# Antibody mutations against carbamate kinase

Target, carbamate kinase: MLEGVAAVIDKDYASSLLARALGADLLLISTAVECAYRNFGRPEQEPLRTITASEGDQLIREGHFAAGSMLPKIRASIEFVRANGGIAIITDPPNITRALRGETGTRIIPD

Starting antibody Fv, with heavy (HC) and light (LC) chains each numbered sequentially: VH: EVQLVESGGGLVQPGGSLRLSCAASGFTFRAFNMNWVRQAPGKGLEWVGFIGFFKLLRTTEYSTSVKGRFTISRDNSKNTLYLQMNSLRAEDTAVYYCARSGDGGSFSFWGQGTLVTVSS VL: DIQMTQSPSSLSASVGDRVTITCRASSSVSTLHWYQQKPGKAPKLLIYDTSRLQSGVPSRFSGSGSGTDYTLTISSLQPEDFATYYCQQSRDGKATFGQGTKLEIK

Folding the sequences together gives this model.
Amino acid sequence: MLEGVAAVIDKDYASSLLARALGADLLLISTAVECAYRNFGRPEQEPLRTITASEGDQLIREGHFAAGSMLPKIRASIEFVRANGGIAIITDPPNITRALRGETGTRIIPD
Amino acid sequence: EVQLVESGGGLVQPGGSLRLSCAASGFTFRAFNMNWVRQAPGKGLEWVGFIGFFKLLRTTEYSTSVKGRFTISRDNSKNTLYLQMNSLRAEDTAVYYCARSGDGGSFSFWGQGTLVTVSS
Amino acid sequence: DIQMTQSPSSLSASVGDRVTITCRASSSVSTLHWYQQKPGKAPKLLIYDTSRLQSGVPSRFSGSGSGTDYTLTISSLQPEDFATYYCQQSRDGKATFGQGTKLEIK
Repeated sequence: MLEGVAAVIDKDYASSLLARALGADLLLISTAVECAYRNFGRPEQEPLRTITASEGDQLIREGHFAAGSMLPKIRASIEFVRANGGIAIITDPPNITRALRGETGTRIIPD
Repeated sequence: EVQLVESGGGLVQPGGSLRLSCAASGFTFRAFNMNWVRQAPGKGLEWVGFIGFFKLLRTTEYSTSVKGRFTISRDNSKNTLYLQMNSLRAEDTAVYYCARSGDGGSFSFWGQGTLVTVSS
Repeated sequence: DIQMTQSPSSLSASVGDRVTITCRASSSVSTLHWYQQKPGKAPKLLIYDTSRLQSGVPSRFSGSGSGTDYTLTISSLQPEDFATYYCQQSRDGKATFGQGTKLEIK
């Protein structure tokens, strides 16, 4: 019945459940930062671009994401991608169009 | 594992039309932006155009040299990228590559190319 | 339209040499990528986002730059590095390549 929903735009983890229930092809998580980072908060911090769901899991295990902010968003993205076979994007509002073009933002894709 | 295979090249007269195909495998085709890039014999690379992955914002962009004459499309159910070329000119003679967009708008994977020759 | 100008257009070098190729944009760009192409083959991505090494590319390749001026460096040239090199920028979904630099064995 809810077939054809192409995208859900969300700021938090709760809407991943909605995106999954609606059968969305894209989960876009709008946040305060342009992308997620490897080694966040450390001198060797660097942007994450395209990662698979499995790579995201590994980065979580290695402690790359802040527990109260980016970690829930990465988890929600992985859960969405695995459940729906869709794509998740994390970026900030000014960069949504660029992220859809692959020019910035973090994309989580199926394994 | 990632494969892009172009087909449909050949000899065509000026003013004619030709449709190229690029068959994709080894990756989730529908998740990626796609490009056509061409190279005239003995010359450098020239970007031809781009098509986005996302259905509701399926934007296309074209180089000024082909805009209005070429049309990029895709069929995600067939994992295939297309280039429709109309009003062909001698300067369109080139090897045409299909390329998958990578991070930063790079081209991370390329096909082997298909030759289009526009000649009387 | 952004024009990308590579220098030099060709050069000769020996195995073991350090080689530097430059790319200049007609206006400031935020990202620049480098490709290697051998005769009869498709291009291969080497460096993306100015300085990030593509998977499987040897560490002797490096990239740097900002604004309008960008550099590809090969720190110790190997026999398999003789090829043509291209820079590429992307902005607003449109891409532009440099004219190419042919690197030949001396």

Every structure and outcome here is a computed prediction, and none rests on a binding measurement.

## Round 1: HC Arg30His

Problem: What does HC Arg30His, in CDR-H1, do to the starting design?

Solution: Predicted binding is about the same, so the starting design remains the template. Histidine, like arginine, hydrogen-bonds to the backbone of target Gly85, suggesting that either donor will serve. Elsewhere, HC Phe53 gains contact with target Ile87, while LC Asp92 loses its salt bridge to target Arg101.

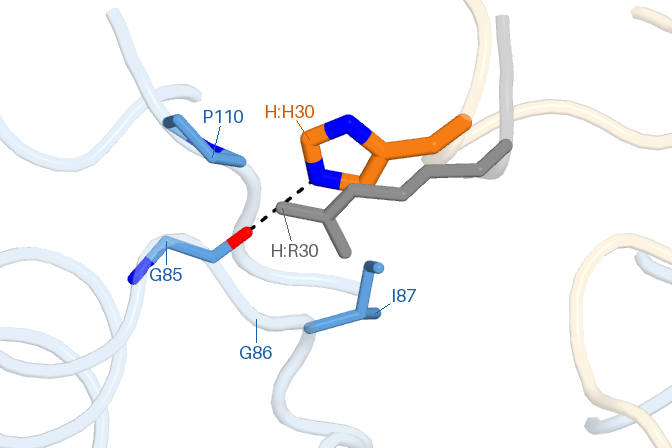
HC Arg30His near target Gly85 and Ile87, with the old side chain gray, the new one orange and target residues blue. The close-ups each come from a single predicted structure, whose polar contacts are dashed; only those that persist from model to model count as bonds in the text.

## Round 2: HC Gly104Leu

Problem: How does HC Gly104Leu, in CDR-H3, affect the interface?

Solution: The modelled interface improves, and this design becomes the template. Leucine keeps glycine's backbone hydrogen bond to target Gly102 and adds a side chain that rests against target Arg49. Arginine's hydrocarbon stem can make a good nonpolar partner, and this contact apparently outweighs the lost salt bridge between LC Asp49 and that arginine.

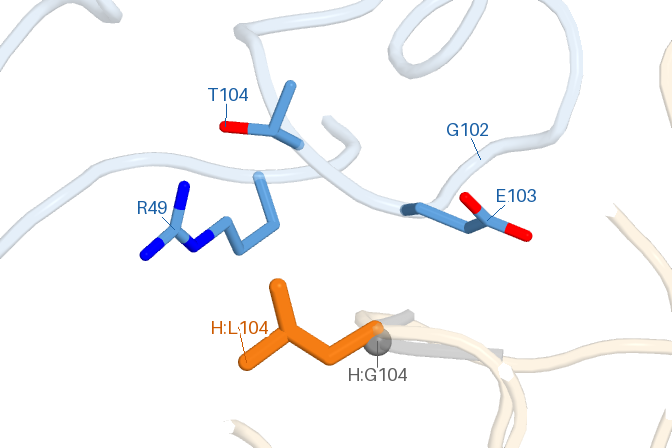
HC Gly104Leu with target Arg49 and Gly102.

## Round 3: LC Thr31Asn

Problem: Does LC Thr31Asn, in CDR-L1, change predicted binding?

Solution: The prediction is essentially unchanged, and the template stays. Threonine has no consistent target contact, and asparagine only grazes target Glu103, probably too little to matter. A few nonpolar HC contacts also disappear.

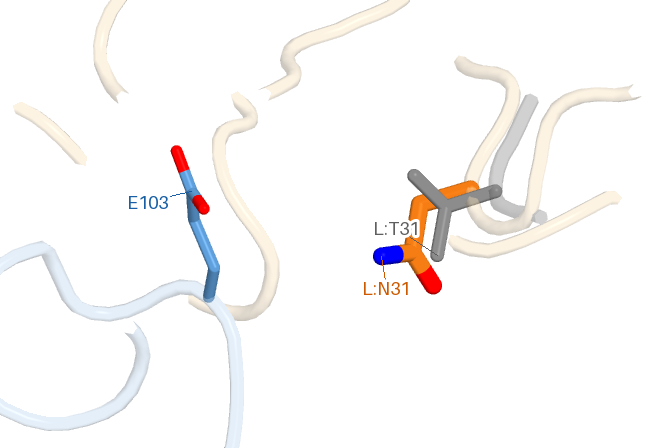
LC Thr31Asn beside target Glu103.

## Round 4: HC Phe54Ser, HC Ser101Gln, LC Thr31Asn

Problem: What happens when LC Thr31Asn joins HC Phe54Ser in CDR-H2 and HC Ser101Gln in CDR-H3?

Solution: The trio is predicted to boost binding and enters the template. HC Ser54 gives up phenylalanine's contacts with target Ala6, Ala7 and Leu26 and only brushes target Asp25, but HC Phe53 now meets that leucine. HC Gln101 and LC Asn31, at previously unengaged positions, hydrogen-bond to the backbones of target Arg101 and Glu103, respectively. These bonds may repay the lost nonpolar contact, though no single mutation can be credited.

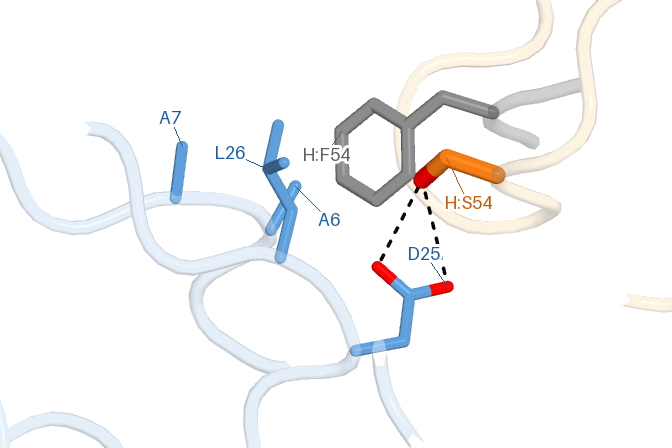
HC Phe54Ser near target Ala6, Ala7, Asp25 and Leu26.

## Round 5: LC Ser30His

Problem: How does the template respond to LC Ser30His in CDR-L1?

Solution: The variant is predicted to bind more tightly and is carried forward. Serine hardly reaches target Arg98, a helix residue, whereas the larger histidine ring lies against it, which plausibly explains the gain. HC Gln101 also settles against target Gly102.

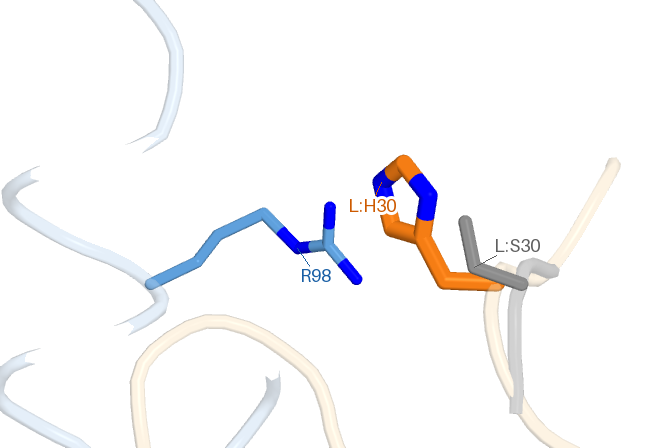
LC Ser30His beside target Arg98.

## Round 6: HC Gln101His

Problem: What follows from HC Gln101His in CDR-H3?

Solution: The modelled interface deteriorates, so glutamine stays. Histidine loses the hydrogen bond to target Arg101's backbone and the contact with target Gly102. HC Phe50, HC Glu61 and LC Asp92 also lose their hold on that arginine. Glutamine's long, flexible amide side chain seems to reach a backbone site that neither this ring nor the original short serine engages.

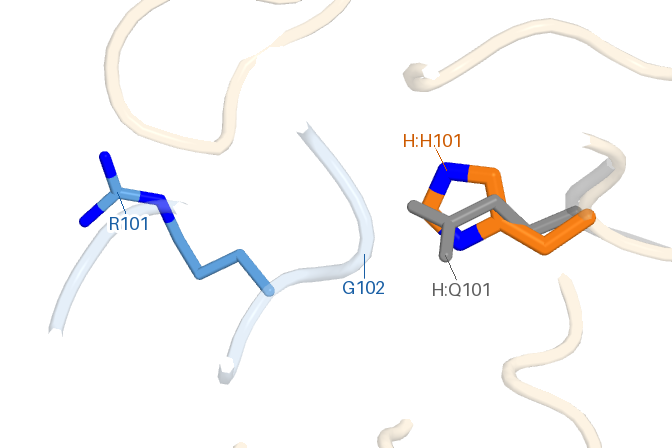
HC Gln101His with target Arg101 and Gly102.

## Round 7: HC Leu56Asn, HC Gly105Asp

Problem: What is the effect of pairing HC Leu56Asn in CDR-H2 with HC Gly105Asp in CDR-H3?

Solution: The pair is predicted to diminish binding sharply, and neither is kept. HC Asp105 loses glycine's backbone hydrogen bond to target Gly102 and sits against target Glu103, where like charges probably repel. At HC 56, contact shifts from target Val5 and Ala6 to Gly4 and Val5. Repulsion is a plausible culprit, but the two effects are not separated.

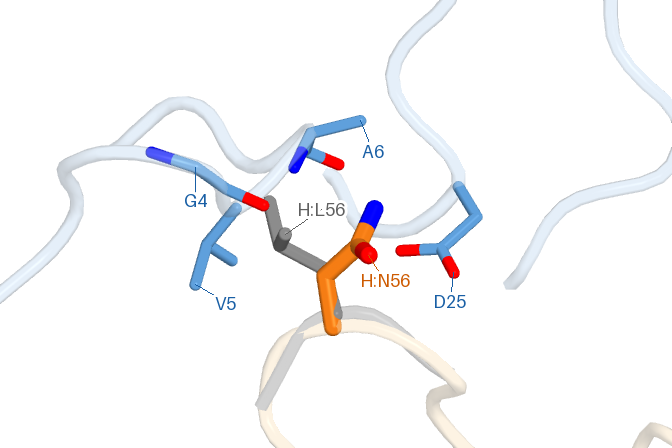
HC Leu56Asn near target Gly4, Val5 and Ala6.

## Round 8: HC Leu104Ala, LC Lys94Asn

Problem: How do HC Leu104Ala and LC Lys94Asn, in the two CDR3 loops, fare together?

Solution: This design is expected to be a much weaker binder, and the template stands. Alanine loses leucine's contact with target Arg49 and its backbone bond to target Gly102. LC Asn94 drops lysine's slight contact with target Glu103, and LC Asp92 now lies near that like-charged residue. Losing leucine fits round 2, although removing a positive charge may also hurt.

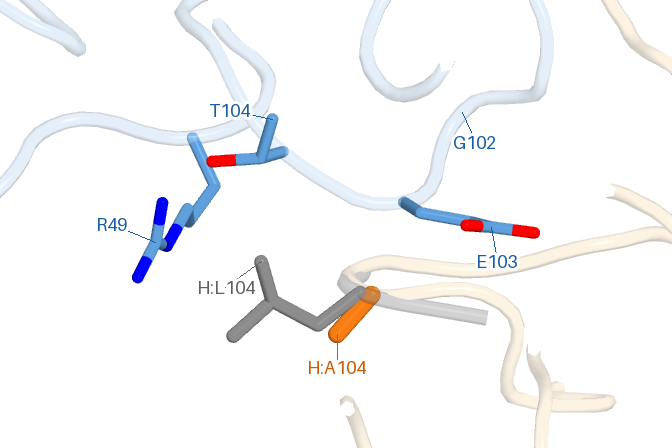
HC Leu104Ala with target Arg49, Gly102 and Glu103.

## Round 9: HC Asn33Asp, LC Asp92Asn

Problem: What comes of HC Asn33Asp in CDR-H1 together with LC Asp92Asn in CDR-L3?

Solution: By the model, this design is more likely to bind, and it becomes the template. HC Asp33 trades a hydrogen bond to target Arg101's backbone for a salt bridge with target Arg107, which HC Phe53 now also contacts. LC Asn92 keeps a backbone hydrogen bond to target Glu103 but loses the one to Arg101. Adding an acid beside arginine and removing one beside glutamate could both help.

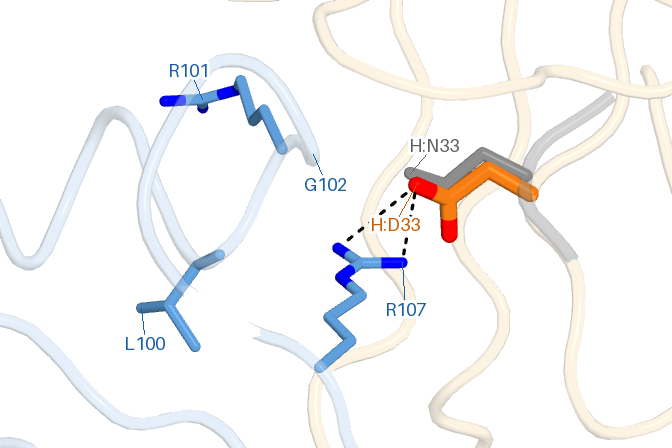
HC Asn33Asp near target Arg101 and Arg107.

## Round 10: HC Asp33Asn, HC Leu104Gly

Problem: What if HC Asp33Asn and HC Leu104Gly restore two starting residues?

Solution: The variant is predicted to bind more weakly and is set aside. HC Asn33 returns to target Arg101's backbone, giving up the salt bridge to target Arg107. HC Gly104 loses the contact with target Arg49 and the bond to target Gly102. LC Asp49 regains its salt bridge to Arg49, apparently without making up for these losses.

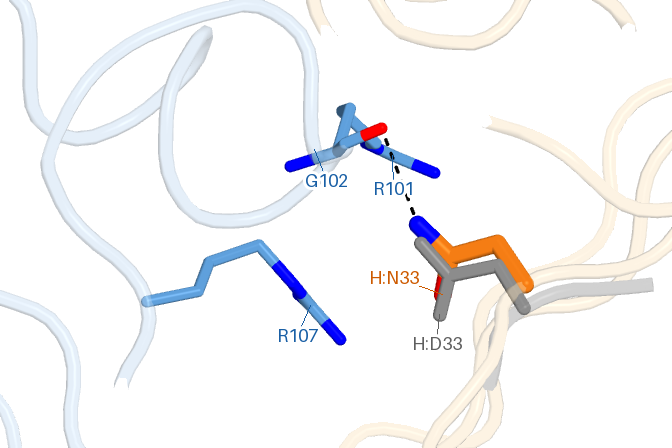
HC Asp33Asn with target Arg101 and Arg107.

## Round 11: HC Leu56Asn, HC Asp103Ser, LC Asn92Asp

Problem: How does the template take HC Leu56Asn, HC Asp103Ser in CDR-H3 and LC Asn92Asp?

Solution: The modelled interface deteriorates greatly, and all three are dropped. HC Leu56, by now against target Ala21 and Gly23, gives way to an asparagine touching target Ala6. HC Ser103 still meets target Arg49 but lacks aspartate's charge and its hydrogen bond to target Thr50. LC Asp92 bonds through its backbone to target Arg101 instead of Glu103. Any of these could contribute.

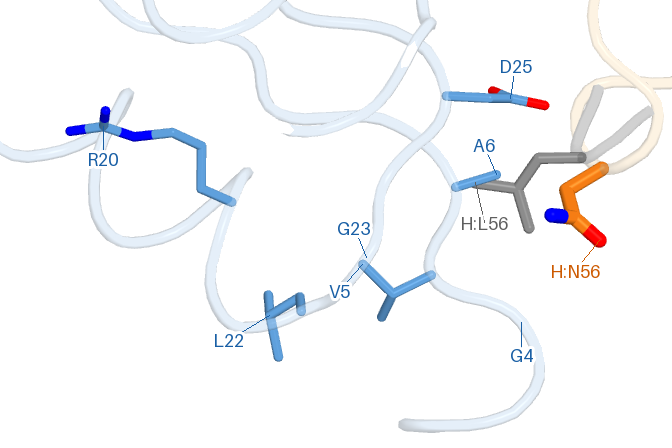
HC Leu56Asn near target Ala6 and Gly23.

## Round 12: HC Asp33Asn, HC Lys55Asp, HC Asp103Gln

Problem: What results from HC Asp33Asn, HC Lys55Asp and HC Asp103Gln, spanning the heavy-chain CDRs?

Solution: The design is far less likely to bind, by the model, and the template is retained. No reliable binding arrangement emerges, so new contacts are unknown. The mutations remove acids beside target Arg107 and Arg49 and add one at HC 55, whose backbone bonds to target Asp25 in the template. Poorer charge matching is a reasonable guess.

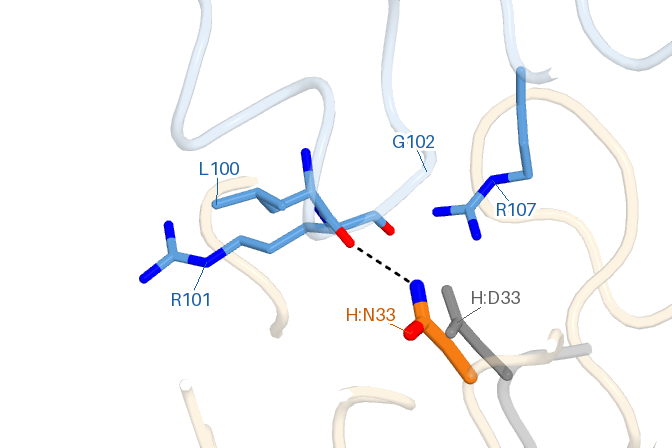
HC Asp33Asn with target Arg101 and Arg107.

## Round 13: HC Arg30Trp, HC Asp103Glu, LC Gly93Lys

Problem: What do the larger side chains of HC Arg30Trp, HC Asp103Glu and LC Gly93Lys do?

Solution: They are predicted to diminish binding severely and are not adopted. The original residues hydrogen-bond to target Gly85, Thr50 and Glu103, respectively. Extra bulk might disrupt those bonds, but the model cannot place this antibody with confidence, leaving the cause unresolved.

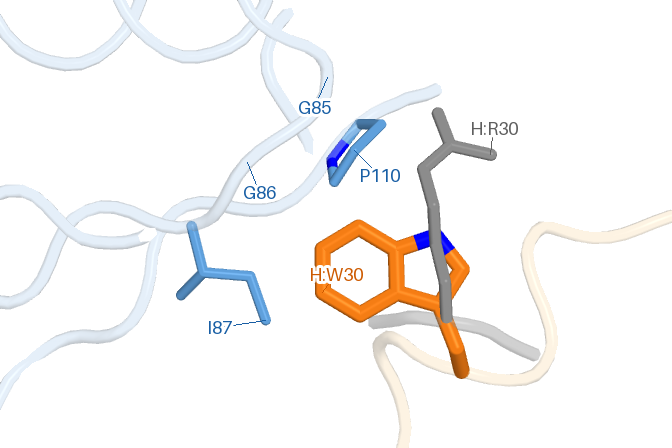
HC Arg30Trp near target Gly85 and Ile87.

## Round 14: HC Thr59Ser, LC Ser90Glu

Problem: How does HC Thr59Ser in CDR-H2 combine with LC Ser90Glu in CDR-L3?

Solution: A much weaker binder is expected, so the template is unchanged. LC Glu90 touches target Glu103 as serine does, but brings a like charge, echoing round 7. HC Ser59 loses threonine's marginal contact with target Arg101, and HC Glu61 loses its salt bridge there. Repulsion seems the likelier cause, though it is not tested alone.

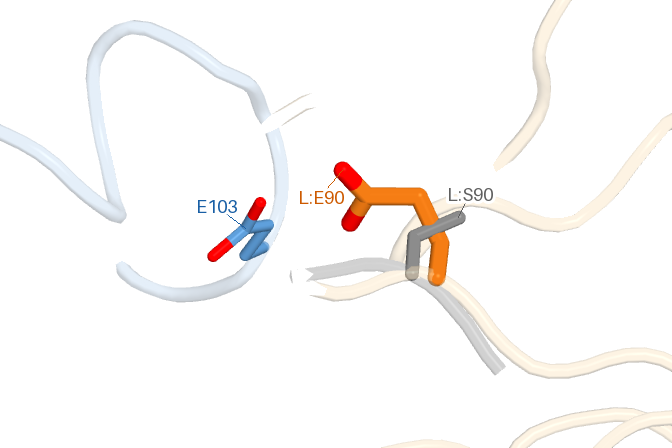
LC Ser90Glu beside target Glu103.

## Round 15: HC Thr28Lys, HC Ser54Tyr, LC Asn92Asp

Problem: What happens with HC Thr28Lys in CDR-H1, HC Ser54Tyr and LC Asn92Asp?

Solution: The variant is predicted to bind far more weakly and is discarded. HC Lys28 exchanges contact with target Pro110 for a hydrogen bond to target Asp111's backbone. HC Tyr54 keeps serine's hydrogen bond to target Asp25 and also engages target Gly4, Val5, Ala6 and Leu26, while HC Lys55 loses its bond to Asp25. LC Asp92 keeps its backbone bond to target Glu103 but restores an acid nearby. With so much contact gained, the contacts do not readily explain the decline.

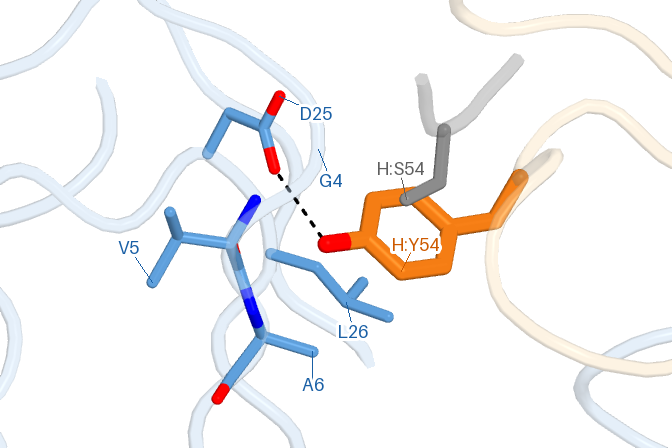
HC Ser54Tyr near target Gly4, Val5, Ala6, Asp25 and Leu26.

## Round 16: HC Ser54Arg, HC Asp103Glu

Problem: What is the outcome of HC Ser54Arg with HC Asp103Glu?

Solution: By the model, binding becomes much less likely, and the template stays. No dependable complex is predicted. Arginine could in principle pair with target Asp25, and glutamate preserves the charge beside target Arg49, but both may be too long to reproduce the template's hydrogen bonds to target Asp25 and Thr50.

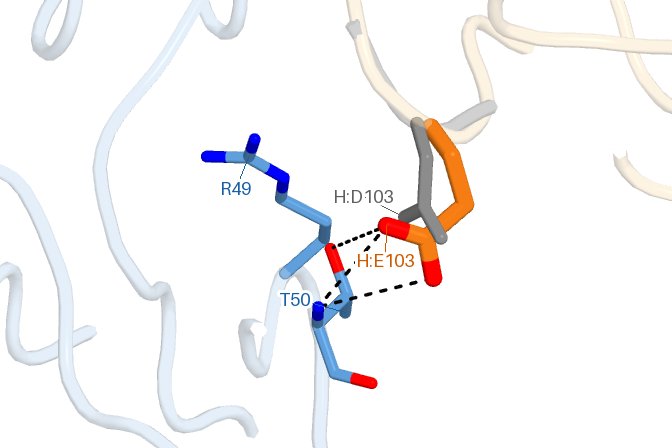
HC Asp103Glu with target Arg49 and Thr50.

## What the target wants from a binder

The best design is the round 9 template, which has a confidently modelled interface and is predicted to bind far more tightly than the start. It carries HC Asn33Asp, Phe54Ser, Ser101Gln and Gly104Leu, with LC Ser30His, Thr31Asn and Asp92Asn.

Its sequence: VH: EVQLVESGGGLVQPGGSLRLSCAASGFTFRAFDMNWVRQAPGKGLEWVGFIGFSKLLRTTEYSTSVKGRFTISRDNSKNTLYLQMNSLRAEDTAVYYCARQGDLGSFSFWGQGTLVTVSS VL: DIQMTQSPSSLSASVGDRVTITCRASSSVHNLHWYQQKPGKAPKLLIYDTSRLQSGVPSRFSGSGSGTDYTLTISSLQPEDFATYYCQQSRNGKATFGQGTKLEIK

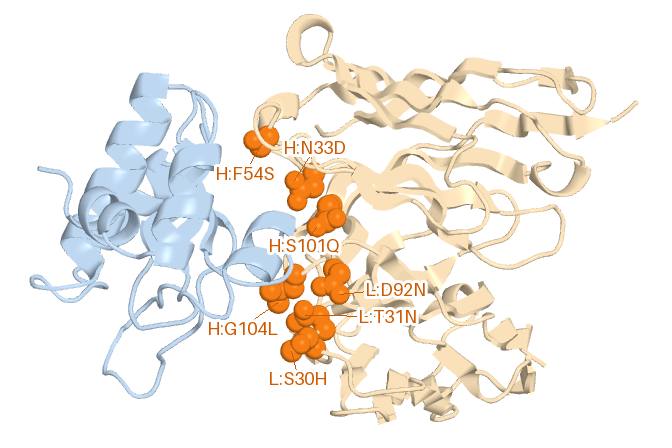
The final complex, with the target pale blue, the binder pale orange and side chains that differ from the start as orange spheres.

The predictions favor engaging the target's arginines through both shape and charge. Single mutations support leucine at HC 104 against target Arg49, histidine at LC 30 against target Arg98, and glutamine at HC 101 for target Arg101's backbone. Combined mutations suggest aspartate at HC 33 for target Arg107 and at HC 103 for target Arg49 and Thr50, plus a small polar residue at HC 54 for target Asp25.

The favored design also keeps nonpolar HC Ala31, Phe32, Phe53 and Leu57 over target Leu26, Ile87, Ile89, Leu100 and Ile109, with salt bridges from HC Glu61 to target Arg101 and LC Arg52 to target Glu46.

The predictions argue against acids near target Glu103, at HC 105, LC 90 or LC 92, and against shrinking HC Leu104 or replacing HC Leu56 or Asp103. These cautions come mostly from combined mutations, so each position's share remains uncertain.